Interviewer: The target is a CdiI immunity protein domain-containing protein from Methylocystis: MRDIRRPEQFDSFCVGFDVALYRDAPRKRKGDFDAFIDGAIAYGLDGWDRRDLTILRDFLTSVLEGPDSAAMMNQLWKMTRPRYAFFSGPDAPADKPAIIQIFTRVLRAIEPKLT

The starting binder is a nanobody: DVQLVESGGGLVQAGGSLRVSCAASGRTKSIYAIGWFRQAPGKEREFVAAISRGGSFTYYADSVKGRFTISRDSAKNTVYLQMNSLKPEDTAVYYCAAGVGGDEGNPDSPSGYNYWGQGTQVTVSS

The predicted pose of the binder on its target:
């Protein structure tokens, strides 16, 4: 696995994101998983300026579009020492792991803030 | 390396109001939330309120909902706790805390916060 230098913006986002995921997970047993994830993303991105959002967007894009994106994203997530774990179900397609779907969703949340 | 300084504590009559402030300095970009906690003599430190980095998300303990308002001034890196309709039960040392992440992280508990101020005394007389 190639060593990737991550910006501090990645760590800062992941800390807030993890806190929201961990805090809200027991309350989201209803199965509206998308709303749960979107809420946690919004919490993690709250108060960011354009410069920091641009750095985060560019970094995530480079990892998601790069080689071994799922393994790399999992490694990056684990390096932030999170409490929340993403995992794919047994039927999940190999090319759409949960970690990729989640961080693709983060990118989608960032883009409107930069326009 | 985050430093937190509380101010604004004092003595106030029951039914009165008081605003305490928390000024943050240092590596403030790493902060995901600022919280207020309080501790009365002989009791454990308890959650009062918290606010997210941008101010869009606020949380309150049930005992203070409707009476206390947490807010922030992003330009000054300062968080405020407006305390209205004060009761003698609100008497405590009030602590400001900053969360930057860690191994434990329930935002409603002290273990979710990494940096703490020295505290400011609020005393509500009957």

Numbering is sequential along each chain. What does the site look like?

Designer: The target's helices present a largely hydrophobic patch of Val15, Val19, Tyr22 and Tyr43, along with charged Glu8, Arg23 and Asp52. Its loops contribute Asp46, Trp48, Asp49 and Arg83. All structures and outcomes here are computed, with no measured affinities behind them. Each mutant is compared with the parent sequence, the leading design at that point.

Interviewer: Take Tyr32→Phe/Ala33→Ile/Phe57→Trp/Asp103→Ser. The binder's Tyr32 rests on the target's Val15, Gly16, Val19 and Tyr43. Ala33 grazes Tyr43, Phe57 covers Ala42, Tyr43 and Asp46, and Asp103's backbone hydrogen-bonds to Arg83. What is the predicted net effect?

Designer: A net loss in predicted binding. The replacements keep the same partners, but the binder's Ser52 leaves the target's Tyr43, and its Pro107 leaves Arg23. Packing may be subtly disturbed, though no single replacement can be blamed.

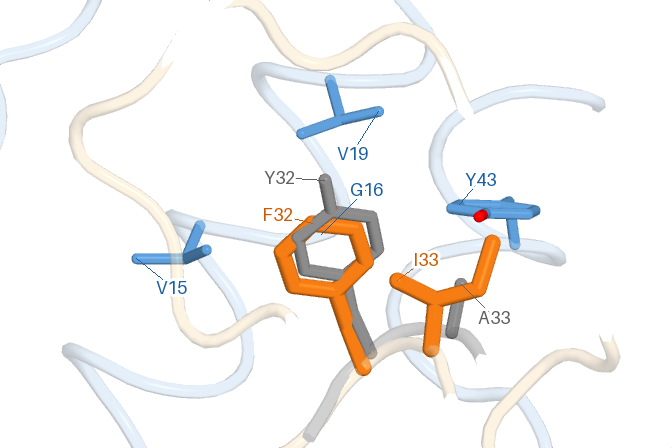
Tyr32→Phe/Ala33→Ile beside the target's Val15, Gly16, Val19 and Tyr43, with old side chains gray, new ones orange and target residues blue. Here and below, any dashes link polar atoms that lie close in one sampled model; some don't hold up in repeat predictions, and the text doesn't count them.

Interviewer: Arg53 in CDR2 lies against the target's Trp48. With Arg53→Val, would predicted binding suffer?

Designer: Yes, badly, and no reliable docked arrangement emerges. Short, branched valine probably cannot match arginine's reach along the indole ring.

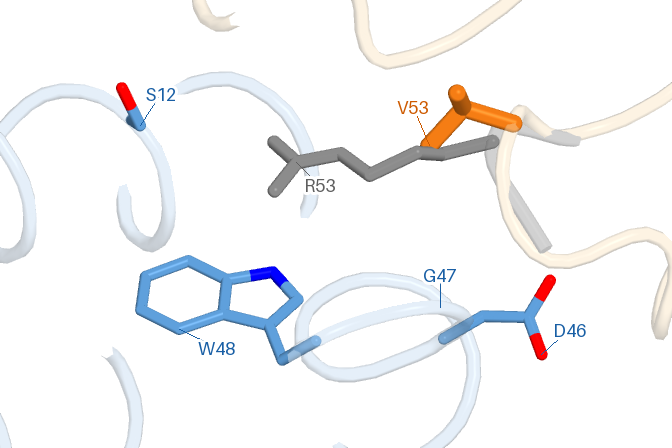
Arg53→Val, overlaid on the parent's pose, near the target's Asp46, Gly47 and Trp48.

Interviewer: Ala33 in CDR1 only brushes the target's Tyr43. Does Ala33→Glu tighten or loosen the modelled binding?

Designer: It tightens it, by the look of the prediction. Glu33 forms a salt bridge with the target's Arg23 and a hydrogen bond with Tyr43. The binder's Asp108 also pairs with Arg23, and Pro107 gains contact with Tyr22. The carboxylate seems to reach polar partners that alanine cannot. This mutant becomes the parent sequence.

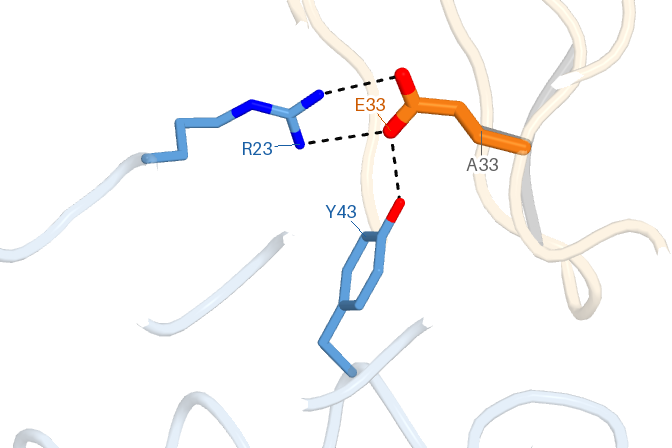
Ala33→Glu with the target's Arg23 and Tyr43.

Interviewer: Consider Arg27→Lys/Tyr32→Trp/Glu33→Ala/Gly102→Ser. Arg27 pairs with the target's Glu8, Tyr32 covers the hydrophobic patch, Glu33 holds Arg23 and Tyr43, and Gly102 skims Arg81 and Arg83. Is the predicted effect enhancing, neutral or detrimental?

Designer: Strongly detrimental to predicted affinity. Lys27 finds no lasting partner, Trp32 misses Tyr43, and Ala33 gives up glutamate's bonds. Ser102 meets Val15, but CDR3 loses contacts with Val19, Tyr22 and Arg83. Undoing Glu33 probably contributes, though the other replacements may too.

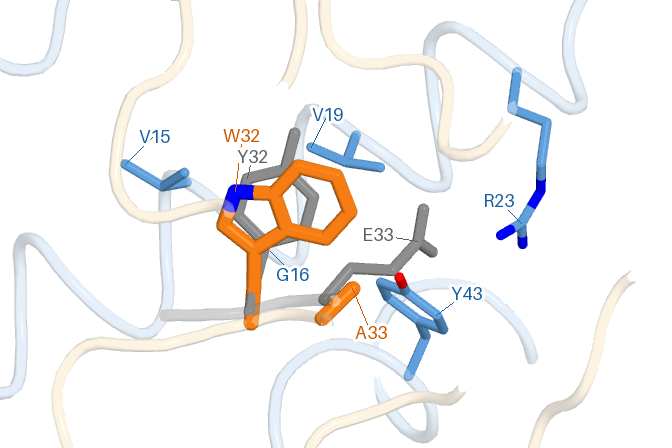
Tyr32→Trp/Glu33→Ala near the target's Val15, Val19, Arg23 and Tyr43.

Interviewer: In Tyr32→Leu/Gly54→Lys/Val100→Ile/Asp103→Glu, Tyr32 again starts on the patch, and Gly54's backbone bonds to the target's Asp46. Val100 lightly touches Val15, and Asp103 now only skims Arg81 and Arg83. Would the modelled grip weaken?

Designer: Yes, it is expected to loosen greatly, and the complex cannot be placed with confidence. Losing the aromatic ring or straining the glycine turn could explain it, but the effects are inseparable.

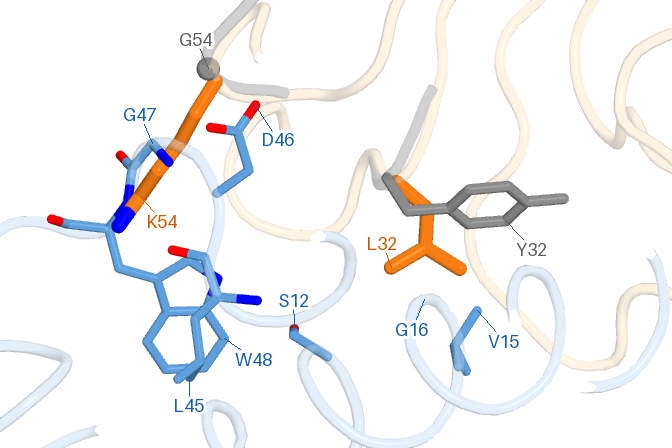
Tyr32→Leu/Gly54→Lys, overlaid on the parent's pose, near the target's Val15, Gly16, Asp46 and Trp48.

Interviewer: What net change is predicted for Arg53→Ser/Gly54→Asp/Tyr59→Asn/Gly105→Leu? Arg53 contacts the target's Trp48, and the glycine backbones bond to Asp46 and Arg83 respectively. Tyr59 leans on Arg23 and Tyr43, hydrogen-bonding to the arginine.

Designer: A large net loss in computed binding, with no trustworthy pose. Shortening residue 53 already proves costly alone, and Asp54 might also repel the target's Asp46.

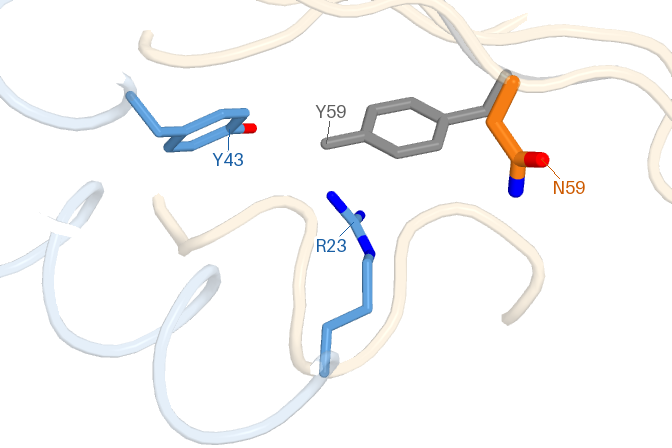
Tyr59→Asn, overlaid on the parent's pose, with the target's Arg23 and Tyr43.

Interviewer: Now Lys29→Phe/Ile34→Met/Glu104→Asp/Pro107→Tyr. Lys29 forms salt bridges with the target's Asp49 and Asp52, while Ile34 has no regular partner. Glu104's backbone bonds to Arg83, and Pro107 sits against Val19 and Tyr22. Would predicted binding suffer?

Designer: Yes, severely. No dependable complex is modelled, so the cause is uncertain. Lost charge pairing and a reshaped CDR3 are both plausible.

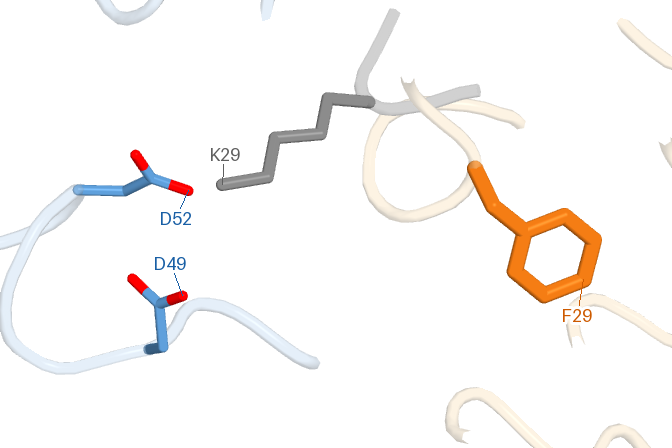
Lys29→Phe, overlaid on the parent's pose, with the target's Asp49 and Asp52.

Interviewer: And Lys29→Phe alone, at that position facing the two aspartates: tighter or looser in the prediction?

Designer: Much looser, as modelled. Phe29 finds no stable contact, and the binder shifts. Its Thr28 and Ser30 hydrogen-bond to the aspartates, but Arg27 approaches the target's like-charged Arg51, and Tyr32 slips off Gly16, Val19 and Tyr43. In this parent sequence, lysine appears to help fix the pose.

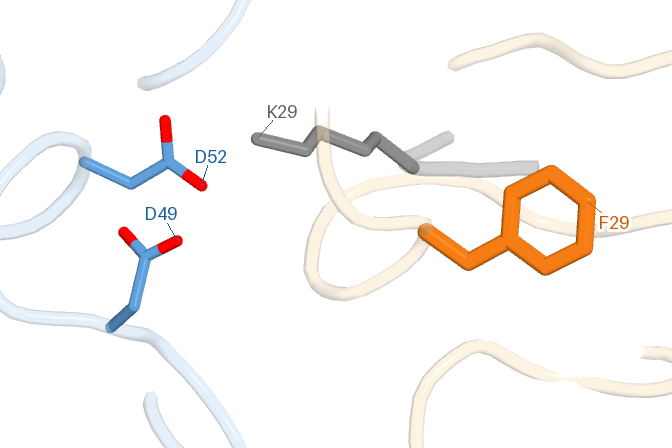
Lys29→Phe with the target's Asp49 and Asp52.

Interviewer: Ser56 in CDR2 hydrogen-bonds to the target's Asp46 through both backbone and side chain. How would you classify the predicted effect of Ser56→Arg?

Designer: Neutral for computed affinity. Arg56 keeps the backbone bond, and the binder's Arg53 gains contact with the target's Gly47. The hydroxyl seems dispensable here, but the parent sequence keeps its serine.

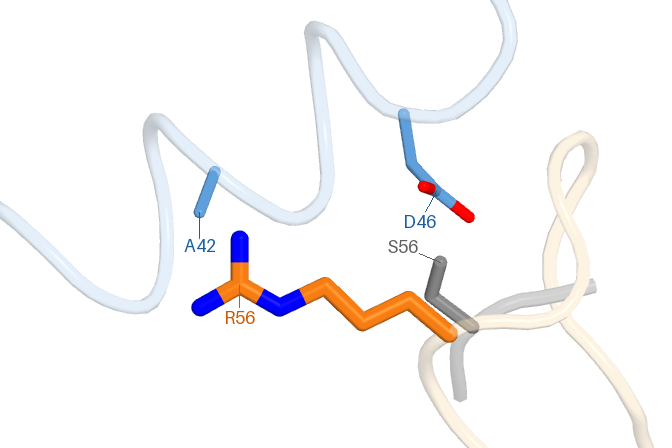
Ser56→Arg with the target's Ala42 and Asp46.

Interviewer: Neighbouring Phe57 covers the target's Ala42, Tyr43 and Asp46. Would the Phe57→Ser mutant be expected to lose grip?

Designer: Yes, its predicted grip loosens sharply. Ser57 hardly reaches Tyr43, and the binder's Tyr59 stops leaning on Arg23 and Tyr43. Gly105's backbone switches from the target's Arg83 to Arg23. The ring probably both covers the helix and supports nearby contacts.

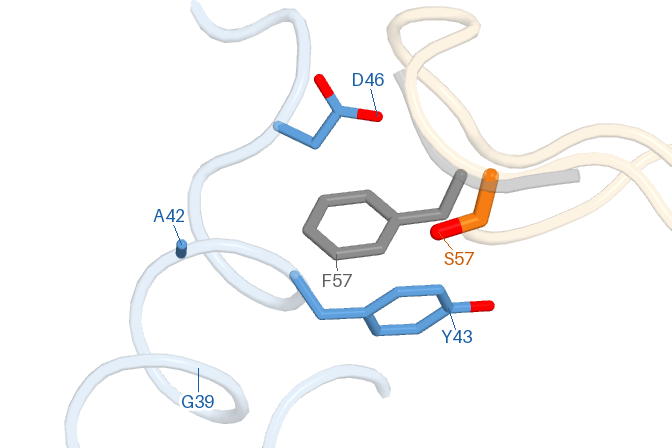
Phe57→Ser near the target's Gly39, Ala42, Tyr43 and Asp46.

Interviewer: Take Ser56→Thr/Phe57→Leu/Tyr59→Thr/Val100→Pro. Ser56 bonds to the target's Asp46, Phe57 and Tyr59 both contact Tyr43, Tyr59 also holds Arg23, and Val100 grazes Val15. What is the predicted net effect?

Designer: A heavy loss in predicted binding, without a convincing docked structure. Removing both CDR2 rings may be responsible, although proline could also distort CDR3.

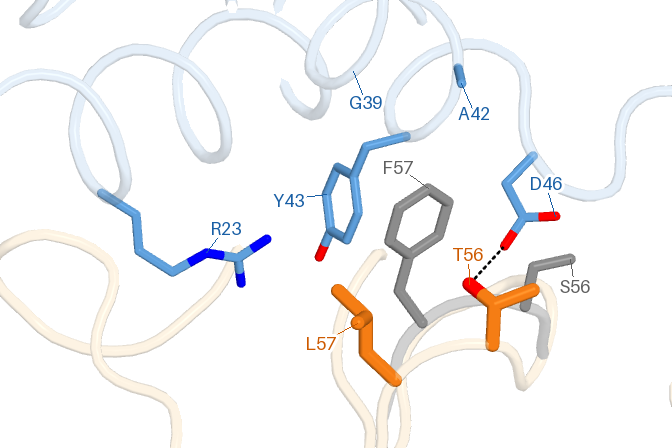
Phe57→Leu/Ser56→Thr, overlaid on the parent's pose, near the target's Arg23, Ala42, Tyr43 and Asp46.

Interviewer: With Phe57→Tyr/Gly99→Ala/Asp103→Gly/Gly105→Pro, would predicted binding suffer? Phe57 covers the target's Ala42, Tyr43 and Asp46, and Gly99 has no steady partner. Asp103 skims Arg81 and Arg83, and Gly105's backbone bonds to Arg83.

Designer: No, it is predicted to improve. Pro105 nestles against the target's Val19, Tyr22 and Arg83, its backbone bonding to Arg23, while Gly103's backbone engages Arg83. Tyr57 retains Tyr43 and Asp46, and Ala99 stays out of contact. The binder's Tyr59 and Pro107 give up some packing, while Lys29 and Arg53 gain some. A better-seated CDR3 may explain the gain, but the credit belongs to the set, which carries forward as the parent sequence.

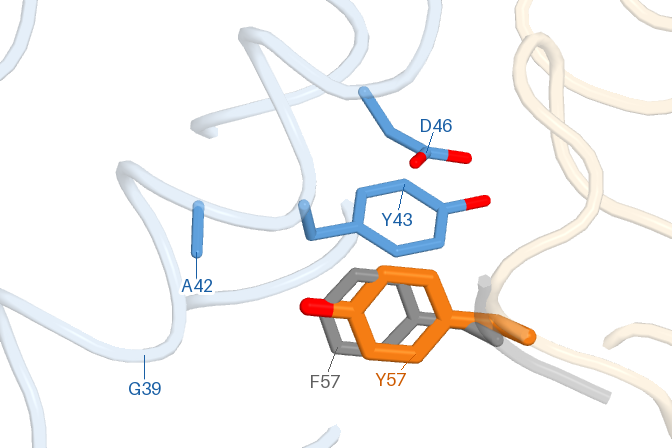
Phe57→Tyr near the target's Gly39, Ala42, Tyr43 and Asp46.

Interviewer: With Pro105 against the target's Val19, Tyr22 and Arg83 and bonded to Arg23, does Pro105→Ala tighten or loosen the modelled binding?

Designer: The prediction points to looser binding. Ala105 makes only a backbone bond to Arg83. The binder's Pro107 moves from Arg23 onto Val19 and Tyr22, apparently without compensating fully. This suggests that proline's ring matters, through packing, rigidity or both.

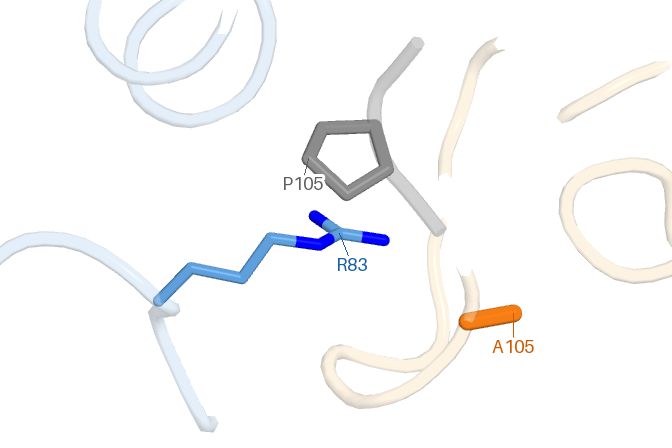
Pro105→Ala with the target's Arg83, the old binder overlaid on the new pose.

Interviewer: In this parent sequence, Lys29 pairs with the target's Asp49 and Asp52 and also lies along Asp52. Is Lys29→Phe predicted to be enhancing, neutral or detrimental here?

Designer: Neutral for predicted affinity, so lysine stays. Phe29 settles against the target's Glu8, Gln9, Ser12, Trp48 and Asp52, while the binder's Tyr32 loses Gly16. The replacement was very costly in the earlier parent. Perhaps the remodelled interface holds the pose well enough for ring packing to stand in for salt bridges.

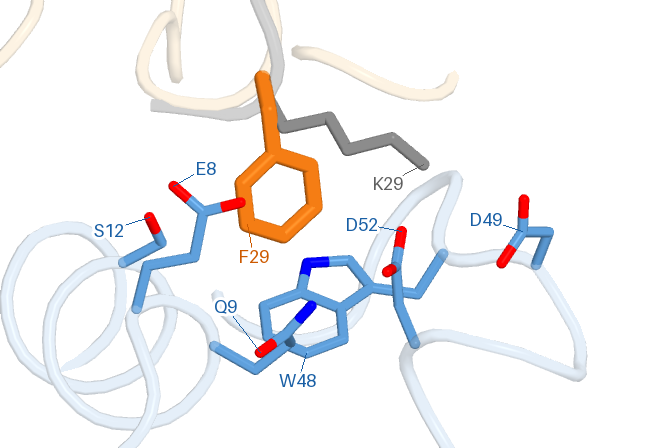
Lys29→Phe near the target's Glu8, Gln9, Ser12, Trp48, Asp49 and Asp52.

Interviewer: Consider Gly54→Pro/Gly55→Glu/Tyr57→Glu/Pro105→Leu. Both glycine backbones bond to the target's Asp46, Tyr57 covers Tyr43 and Asp46, and Pro105 contacts Val19, Tyr22, Arg23 and Arg83. Would the modelled grip weaken?

Designer: Yes, the predicted grip falls drastically, and no credible pose remains. Proline lacks a backbone NH to donate, and the glutamates may repel Asp46. Losing the rings at 57 and 105 could add to the damage.

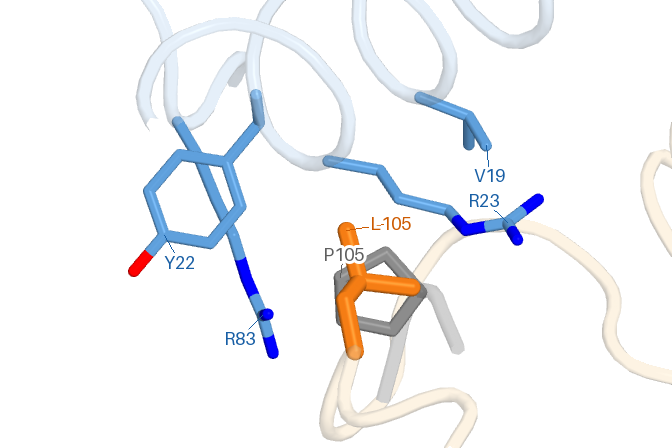
Pro105→Leu near the target's Val19, Tyr22, Arg23 and Arg83.

Interviewer: Which design comes out best overall?

Designer: The one carrying Ala33→Glu/Phe57→Tyr/Gly99→Ala/Asp103→Gly/Gly105→Pro, which has a confidently modelled interface and better predicted binding than the start: DVQLVESGGGLVQAGGSLRVSCAASGRTKSIYEIGWFRQAPGKEREFVAAISRGGSYTYYADSVKGRFTISRDSAKNTVYLQMNSLKPEDTAVYYCAAAVGGGEPNPDSPSGYNYWGQGTQVTVSS

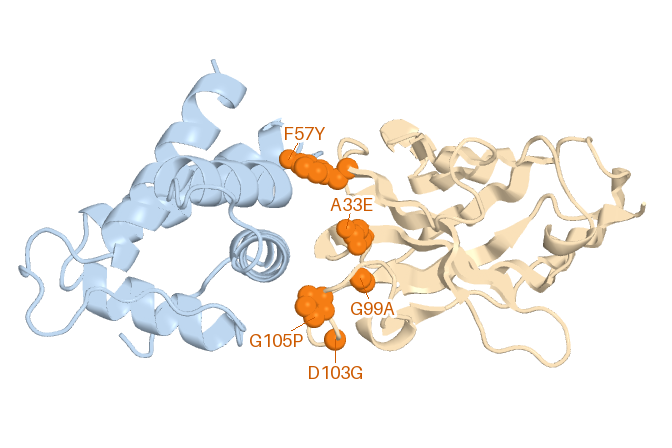
The final complex, with the target pale blue, the binder pale orange and side chains that differ from the start as orange spheres.

Interviewer: So what does this target want from a binder?

Designer: The predictions favor an acid at binder position 33, facing the target's Arg23 and Tyr43, and proline at 105, against Val19 and Tyr22. They favor an aromatic ring at 57 over Tyr43 and a long arginine at 53 along Trp48.

The best design also keeps Tyr32 on the hydrophobic patch, Arg27 paired with Glu8, Tyr59 bonded to Arg23, and Gly54 and Gly55 offering their backbones to Asp46. These are only replaced in combinations, so their individual importance is less certain. Position 56 tolerates arginine, while lysine at 29 is the safer choice opposite Asp49 and Asp52, since phenylalanine's effect depends on the rest of the binder.

The predictions argue against small side chains at 53 and 57, against trading Pro105 for alanine and, more tentatively, against acids or proline in the turn that holds the target's Asp46.